# Fitting a helical minibinder to a Helicobacter protein

The starting design was a three-helix minibinder of 72 residues, modelled against a glycosyltransferase 61 catalytic domain-containing protein from Helicobacter sp. MIT 99-5507.

Target sequence: MVQLGGGQQHKIDIIDRIYISRKKSPRRYLSNEKEIIEILEKQFNFKVLYMEDYSLCKKINIMQNAKVVMSIEGTSLINGLFMNAKDSKLIALRSFDMTEHIFIISSMFKNIEFLPIVCDIKNKIGDSAFWVESDLYLDKDYLIKKLKEYEIEPIN

Starting binder: SSMEEIKRSVIEKLKIAIERLEKEKVENIFKKAYPGKPLSEMSEEKYERIKRLMDEYMEIMRKDIAELEGQL

In silico complex, binder last:
């Protein structure tokens, strides 16, 4: 069996950097997700996954091999418990005022590095207790800066 | 099999995570999330939100444990 592109099949078979998209979530969308995914895939070798497509066993297998996982902050971050590596990184895309998830998660986990990337809030709704329904926007230059700060290097 | 070993390891991690979260207090999460704010500034809505999130995490983990145990 032969697939196209010399490094393309190799990249598809290696999923140590994962971006979890929430295409079926009713709220908290990343408004420029297509732009962010392009950067993550082309410059940082991330693979885009939709966890709702996978059984629990498949999720565990996927996460066991992952070293970097990025997701919009939410209960899906619990999948980090399936990660095997002690130096695994779990990156949460979050609003400025939505901090509870990281501290709830950190009370449960001790061996996973939880790393925030604070995004802009689009169309704020109500006070800070209700901003969880707001969409996010992530500046591409800021994303690249934070990834390098977190020691996640581009693949060039 | 190595998958059965991985499942048992994940079950143990989930059980430990639940125990830690059951011992955790909403007030401690608030203090960490909003340093410098006194507990008297925690609205009823903020308290209920934090508690609901903690319960949702535990519910997800308990469901995962039950599914994995049923596969062993």
């Amino acid at each position: 069996m032969v697939q196209l592109g010399g490094g393309q099949q190799h990249k598809i078979d290696i999923i140590d950097r994962i971006y979890i998209s929430r295409k079926k979530s009713p709220r908290r969308y990343l408004s420029n997700e297509k732009e962010i995914i392009e950067i993550l895939e082309k410059q940082f070798n991330f693979k885009v996954l939709y966890m709702e497509d996978y059984s629990l066993c498949k999720k565990i297998n996927i996460m066991q091999n992952a070293k970097v996982v990025m997701s919009i902050e939410g209960t899906s971050l619990i999948n980090g418990l399936f990660m095997n590596a002690k130096d695994s990184k779990l990156i949460a895309l979050r609003s400025f005022d939505m901090t509870e998830h990281i501290f709830i998660i950190s009370s449960m986990f001790k061996n996973i590095e939880f790393l925030p990337i604070v995004c802009d809030i689009k169309n704020k709704i109500g006070d800070s207790a209700f901003w969880v329904e707001s969409d996010l926007y992530l500046d591409k230059d800021y994303l690249i800066k934070k990834l390098k700060e977190y020691e996640i290097e581009p693949i060039n | 099999s190595s998958m059965e070993e991985i499942k048992r390891s994940v079950i143990e991690k989930l059980k430990i995570a639940i125990e830690r979260l059951e011992k955790e207090k909403v007030e401690n999460i608030f203090k960490k999330a909003y340093p410098g704010k006194p507990l008297s500034e925690m609205s009823e809505e903020k308290y209920e939100r934090i508690k609901r999130l903690m319960d949702e995490y535990m519910e997800i983990m308990r469901k995962d444990i039950a599914e994995l145990e049923g596969q062993l």

Binder helices 1 and 3 lay across a hydrophobic surface that included target I78, L81, F82, I104 and M108. Helix 2 and the beginning of helix 3 gathered around target E100 and F103, while the binder's C-terminal end rested on target L56 and I60.

Every structure and binding effect described here was computed, and none was observed in an experiment. Each variant was built on, and compared with, the best design so far: the incumbent.

## The hydrophobic surface and its edges

The first variant combined Y57Q and L68V. Binder Y57 had hydrogen-bonded to target H101 and the G74 backbone while lying against T75, I78, I104, I105 and M108; binder L68 had touched target L56 and I60. With this pair included, the binder was predicted to fall far short of the incumbent. Q57 reached only target M108, and V68 only L56. Both smaller side chains probably left hydrophobic surface uncovered.

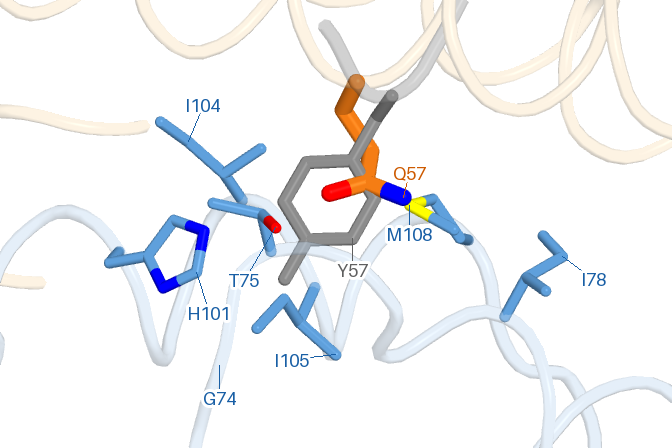
Y57Q among target G74, T75, I78, H101, I104, I105 and M108, with the old side chain gray, the new one orange and target residues blue. The close-ups each come from a single predicted structure, whose polar contacts are dashed; only those that persist from model to model count as bonds in the text.

M3T changed a helix 1 methionine that grazed target N61. It came out as probably indistinguishable from the incumbent and was not kept. The threonine made no lasting contact, suggesting that this position contributed little.

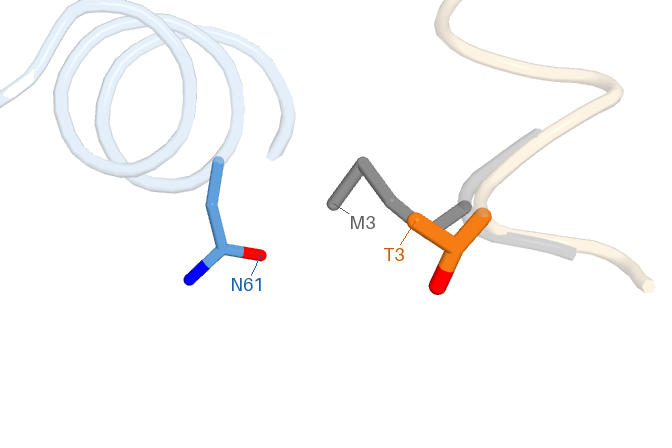
M3T beside target N61.

V26I and D64I came next. Binder V26 had no persistent target contact, and D64 sat against target L56. The computed call on binding was favorable, and the pair entered the incumbent. I26 stayed off the interface, while I64 touched both target L56 and F82. Removing a charge from these oily surroundings plausibly helped, though neither mutation was tested alone.

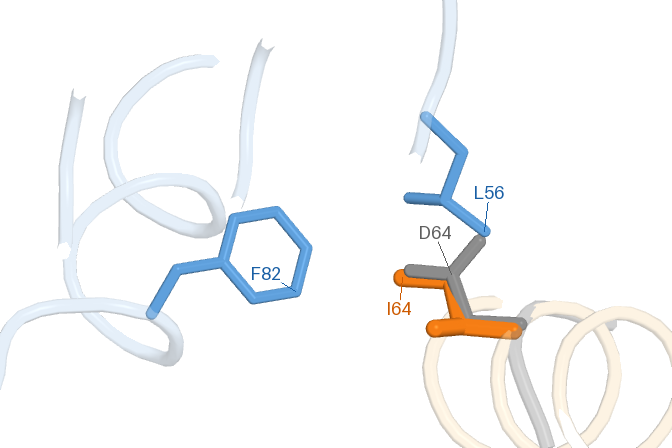
D64I with target L56 and F82.

R20M, I29H and M61H changed all three helices. Binder R20 had hydrogen-bonded to the target M108 backbone near K110, I29 had touched target I104, and M61 had met L81 and M108. With these mutations, the binder was expected to bind far worse. It could not be placed reliably on the target, so contacts offered no explanation.

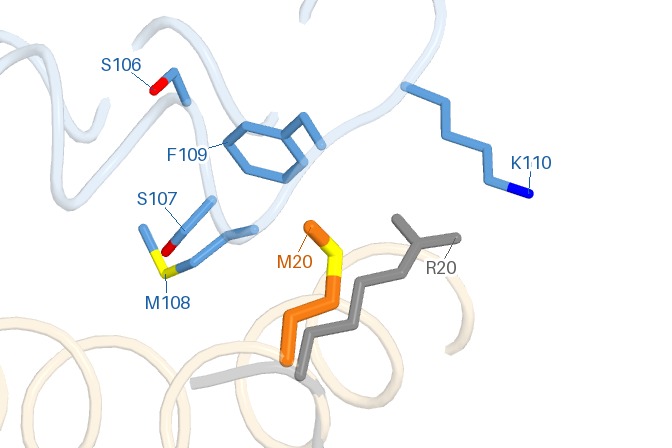
R20M near target S107, M108 and K110, with the variant laid onto the earlier design's pose.

M61N altered that same methionine, the one against target L81 and M108, on its own. Relative to the incumbent, it seemed to disfavor complex formation in the model. Asparagine only skimmed target I78, L81 and M108, and binder Y57 lost its bond to target G74. A short polar side chain was probably a poor fit for this hydrophobic patch.

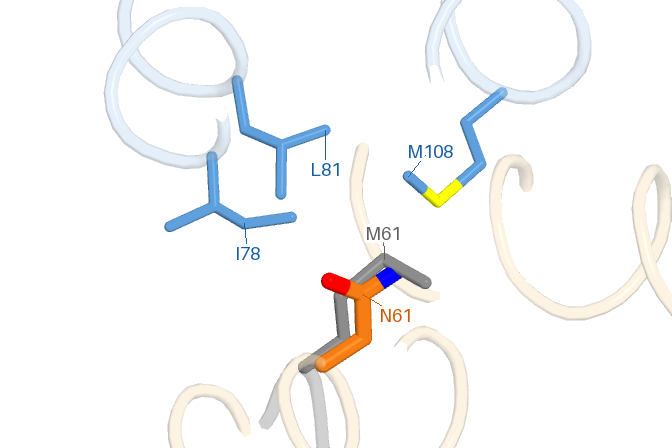
M61N facing target I78, L81 and M108.

E4K, at a position away from the target, was paired with Y57Q, at the tyrosine bonded to target G74 and H101. In the prediction, the pair appeared to compromise binding. K4 stayed clear, while Q57 lost both hydrogen bonds and merely brushed the tyrosine's neighbors. Glutamine likely could not fill the space the ring had occupied.

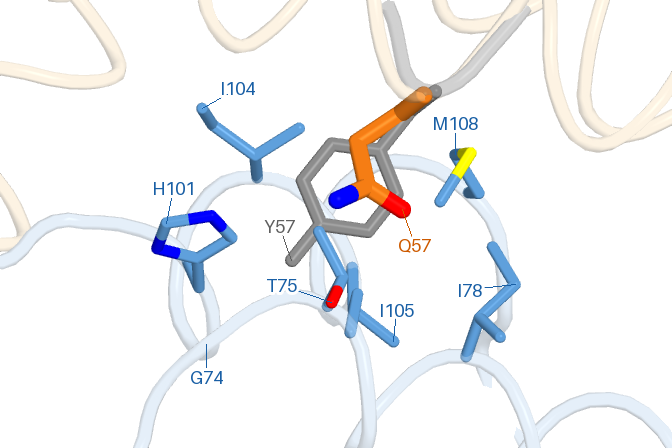
Y57Q with target G74, T75, I78, H101, I104 and I105.

## Around target H101, I104 and M108

I16E, I29N and L53H replaced three hydrophobic residues with polar ones. Binder I16 had no regular target partner, I29 had touched target I104, and L53 had touched H101 and I104. The variant was predicted to outbind the incumbent, and all three mutations were carried forward. N29 met target E100, F103 and I104, H53 kept H101, and E16 remained uninvolved. Polar groups may have suited the border near target E100 and H101, but the credit could not be divided.

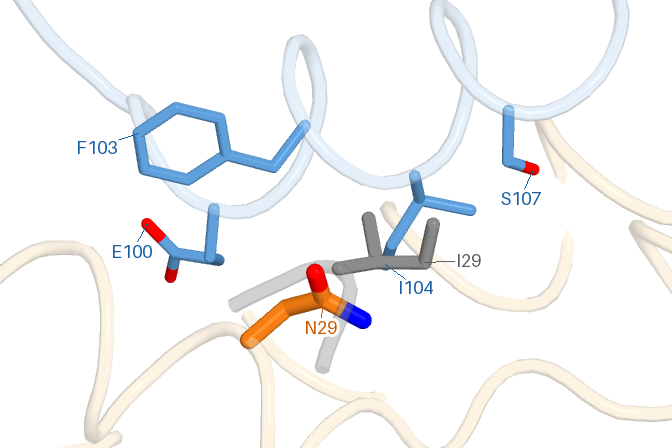
I29N beside target E100, F103, I104 and S107.

M61L tried leucine where the binder's methionine now touched target I78 and M108. Modelled binding was about the same, and methionine stayed. Leucine shifted its contact to target L81. Set beside M61N, this suggested that hydrophobic character mattered more here than exact shape.

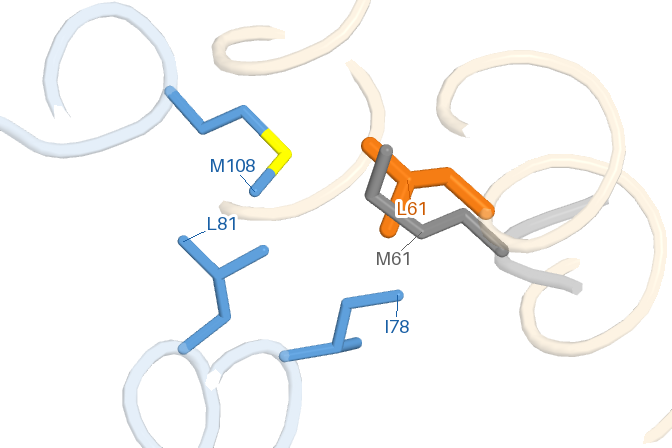
M61L with target I78, L81 and M108.

K7R, L21Y and K46Y followed. Binder K7 had grazed target C57, L21 had rested on I104 and M108, and K46 had touched M98 and formed a salt bridge with E100. The predicted effect was unfavorable. R7 changed little, and Y21 added a hydrogen bond to the target I104 backbone, but Y46 lay against E100 without a complementary charge. Losing the salt bridge may have outweighed the new bond.

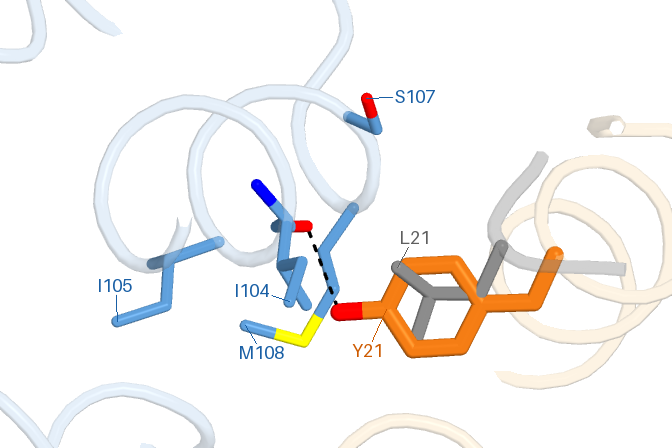
L21Y against target I104, I105, S107 and M108.

## Helix 1 and the C-terminal end

A17I, R20N and L68S were made together. Binder A17 had faced target L81 and M108, R20 had touched S107, and L68 had covered L56 and I60. The resulting binder was expected to bind much worse. I17 kept alanine's partners, but N20 lost steady contact and S68 hardly reached target L56. Shortening side chains at two separate edges probably weakened both.

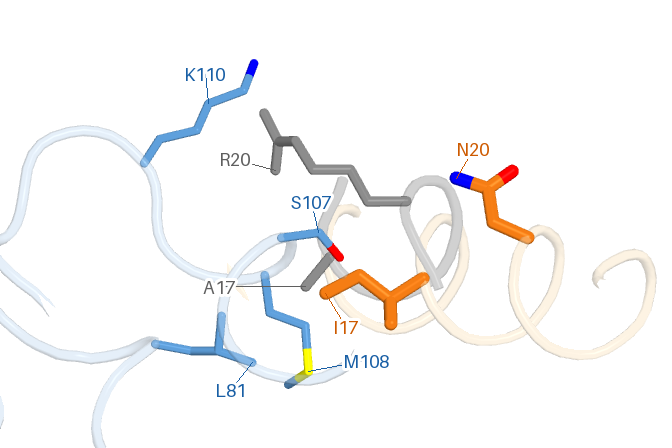
A17I and R20N near target L81, S107, M108 and K110.

K13Q replaced a binder lysine that hydrogen-bonded to the target M83 backbone. It seemed to favor complex formation in the model and joined the incumbent. Q13 gave up that bond and only brushed target L81 and M83, while distant binder K46 gained a bond to the target D97 backbone. The local contacts did not explain the gain, though a neutral side chain may be easier to accommodate beside hydrophobic residues.

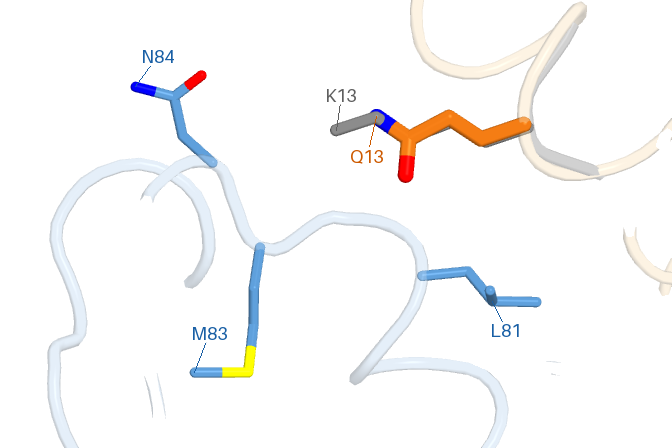
K13Q near target L81, M83 and N84.

Q13F, R20S and L68Y came next. Binder Q13 had skimmed target L81 and M83, R20 had bonded to the S107 and M108 backbone, and L68 had met L56 and I60. The trio appeared to compromise predicted binding severely. No trustworthy bound arrangement emerged, leaving the cause unresolved.

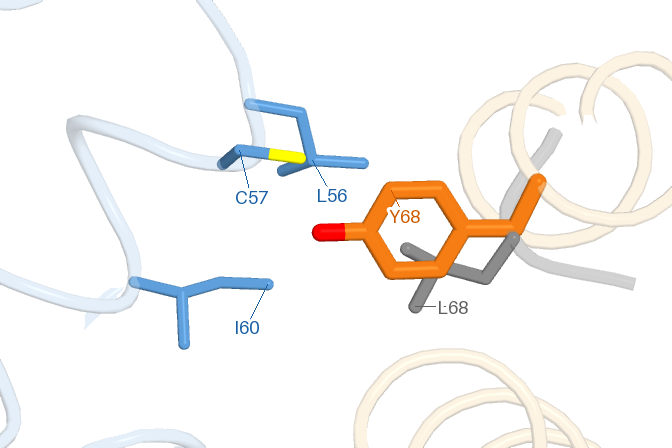
L68Y with target L56, C57 and I60.

## Binder V10 and the rim around target E100

V10I accompanied K46D. Binder V10 had nestled against target I60 and F82, while K46 had engaged the D97 backbone, E100 and F130. The pair was predicted to underperform the incumbent by a wide margin. I10 kept valine's partners, but D46 disengaged. Repulsion from the target's acidic D97 and E100 was a likely contributor.

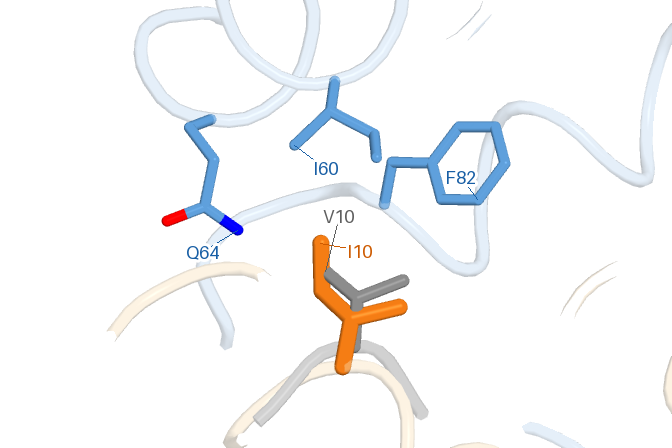
V10I with target I60, Q64 and F82.

V10I was then combined with A33V and L68I. Binder V10 and L68 had shared target I60, also touching F82 and L56 respectively, and A33 had sat against T99, E100 and F103. This variant was flagged as probably far looser than the incumbent. I10 again held its contacts, while V33 lost target T99 and I68 lost I60. Side chains that branch close to the backbone may have fitted these sites poorly.

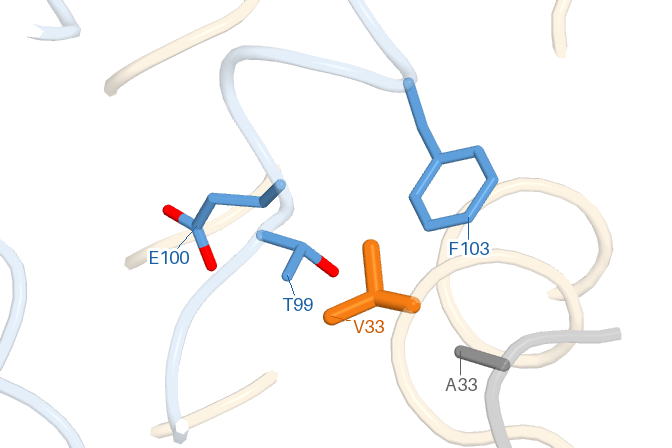
A33V beside target T99, E100 and F103.

K46I and R49L removed two positive charges from the binder. Both residues had touched target F130, and K46 had also bonded to D97 and E100. The computed verdict was unfavorable. I46 retained only F130, and L49 lay against E100. Hydrophobic contact apparently could not replace charge pairing on this acidic rim.

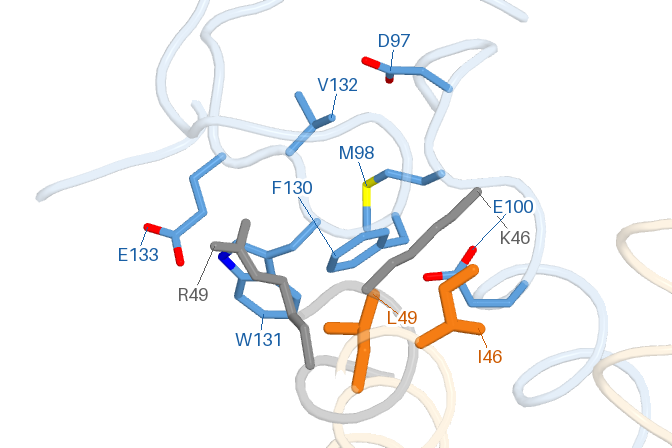
K46I and R49L near target D97, M98, E100 and F130.

E24Q, I50A and I64N were tried together. Binder E24 had touched target I104 and S107, I50 had touched E100 and H101, and I64 had touched L56 and F82. The variant was expected to bind about equally well and was set aside. Q24 kept S107, N64 kept L56, and A50 made only glancing contacts. Binder K46 switched its salt bridge to target D97, which may have softened the losses. Evidently the model did not strictly require a hydrophobic residue at binder position 64.

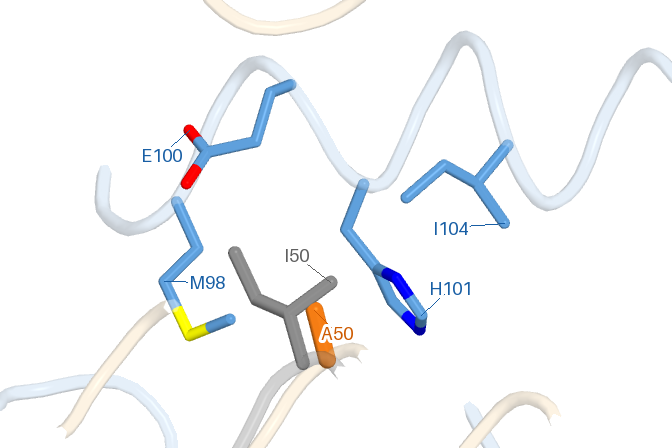
I50A among target M98, E100, H101 and I104.

K46Y, E56L and L68H all lay on helix 3. Binder K46 had engaged target D97, E100 and F130, E56 had touched T75, and L68 had spanned L56 and I60. The combination seemed to strongly disfavor the modelled complex. L56 of the binder kept target T75, but Y46 scarcely reached E100 and H68 lost I60. Weaker anchoring at both ends of the helix was the likely cause.

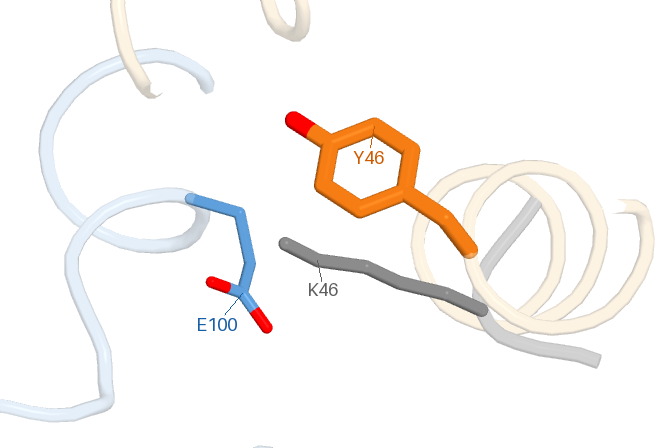
K46Y near target E100, with the old binder laid onto the new pose.

## What this target wants

The best design carried K13Q, I16E, V26I, I29N, L53H and D64I. It was predicted to bind far better than the start, with a confidently modelled interface.

Final binder: SSMEEIKRSVIEQLKEAIERLEKEKIENNFKKAYPGKPLSEMSEEKYERIKRHMDEYMEIMRKIIAELEGQL

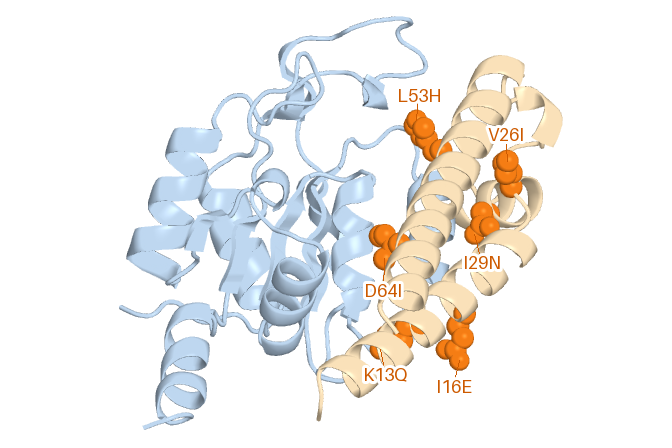
The final complex, with the target pale blue, the binder pale orange and side chains that differ from the start shown as orange spheres.

The predictions favor a hydrophobic center, with binder Y57 reaching across target T75, I78, I105 and M108 and bonding to the G74 backbone. Beside it, position 61 suits methionine or leucine. Short polar replacements are best avoided at both.

At the edges, they favor binder K46 against the acidic D97 and E100, R20 against the S107 and M108 backbone, and L68 over L56 and I60. Every variant that replaced one of these, or enlarged binder V10, was predicted to bind worse, although each also carried other mutations. An acidic residue at binder position 46 looks especially unsuitable.

The predictions also prefer glutamine to lysine at binder position 13, accept polar residues at 29 and 53, and lean toward an uncharged side chain at 64.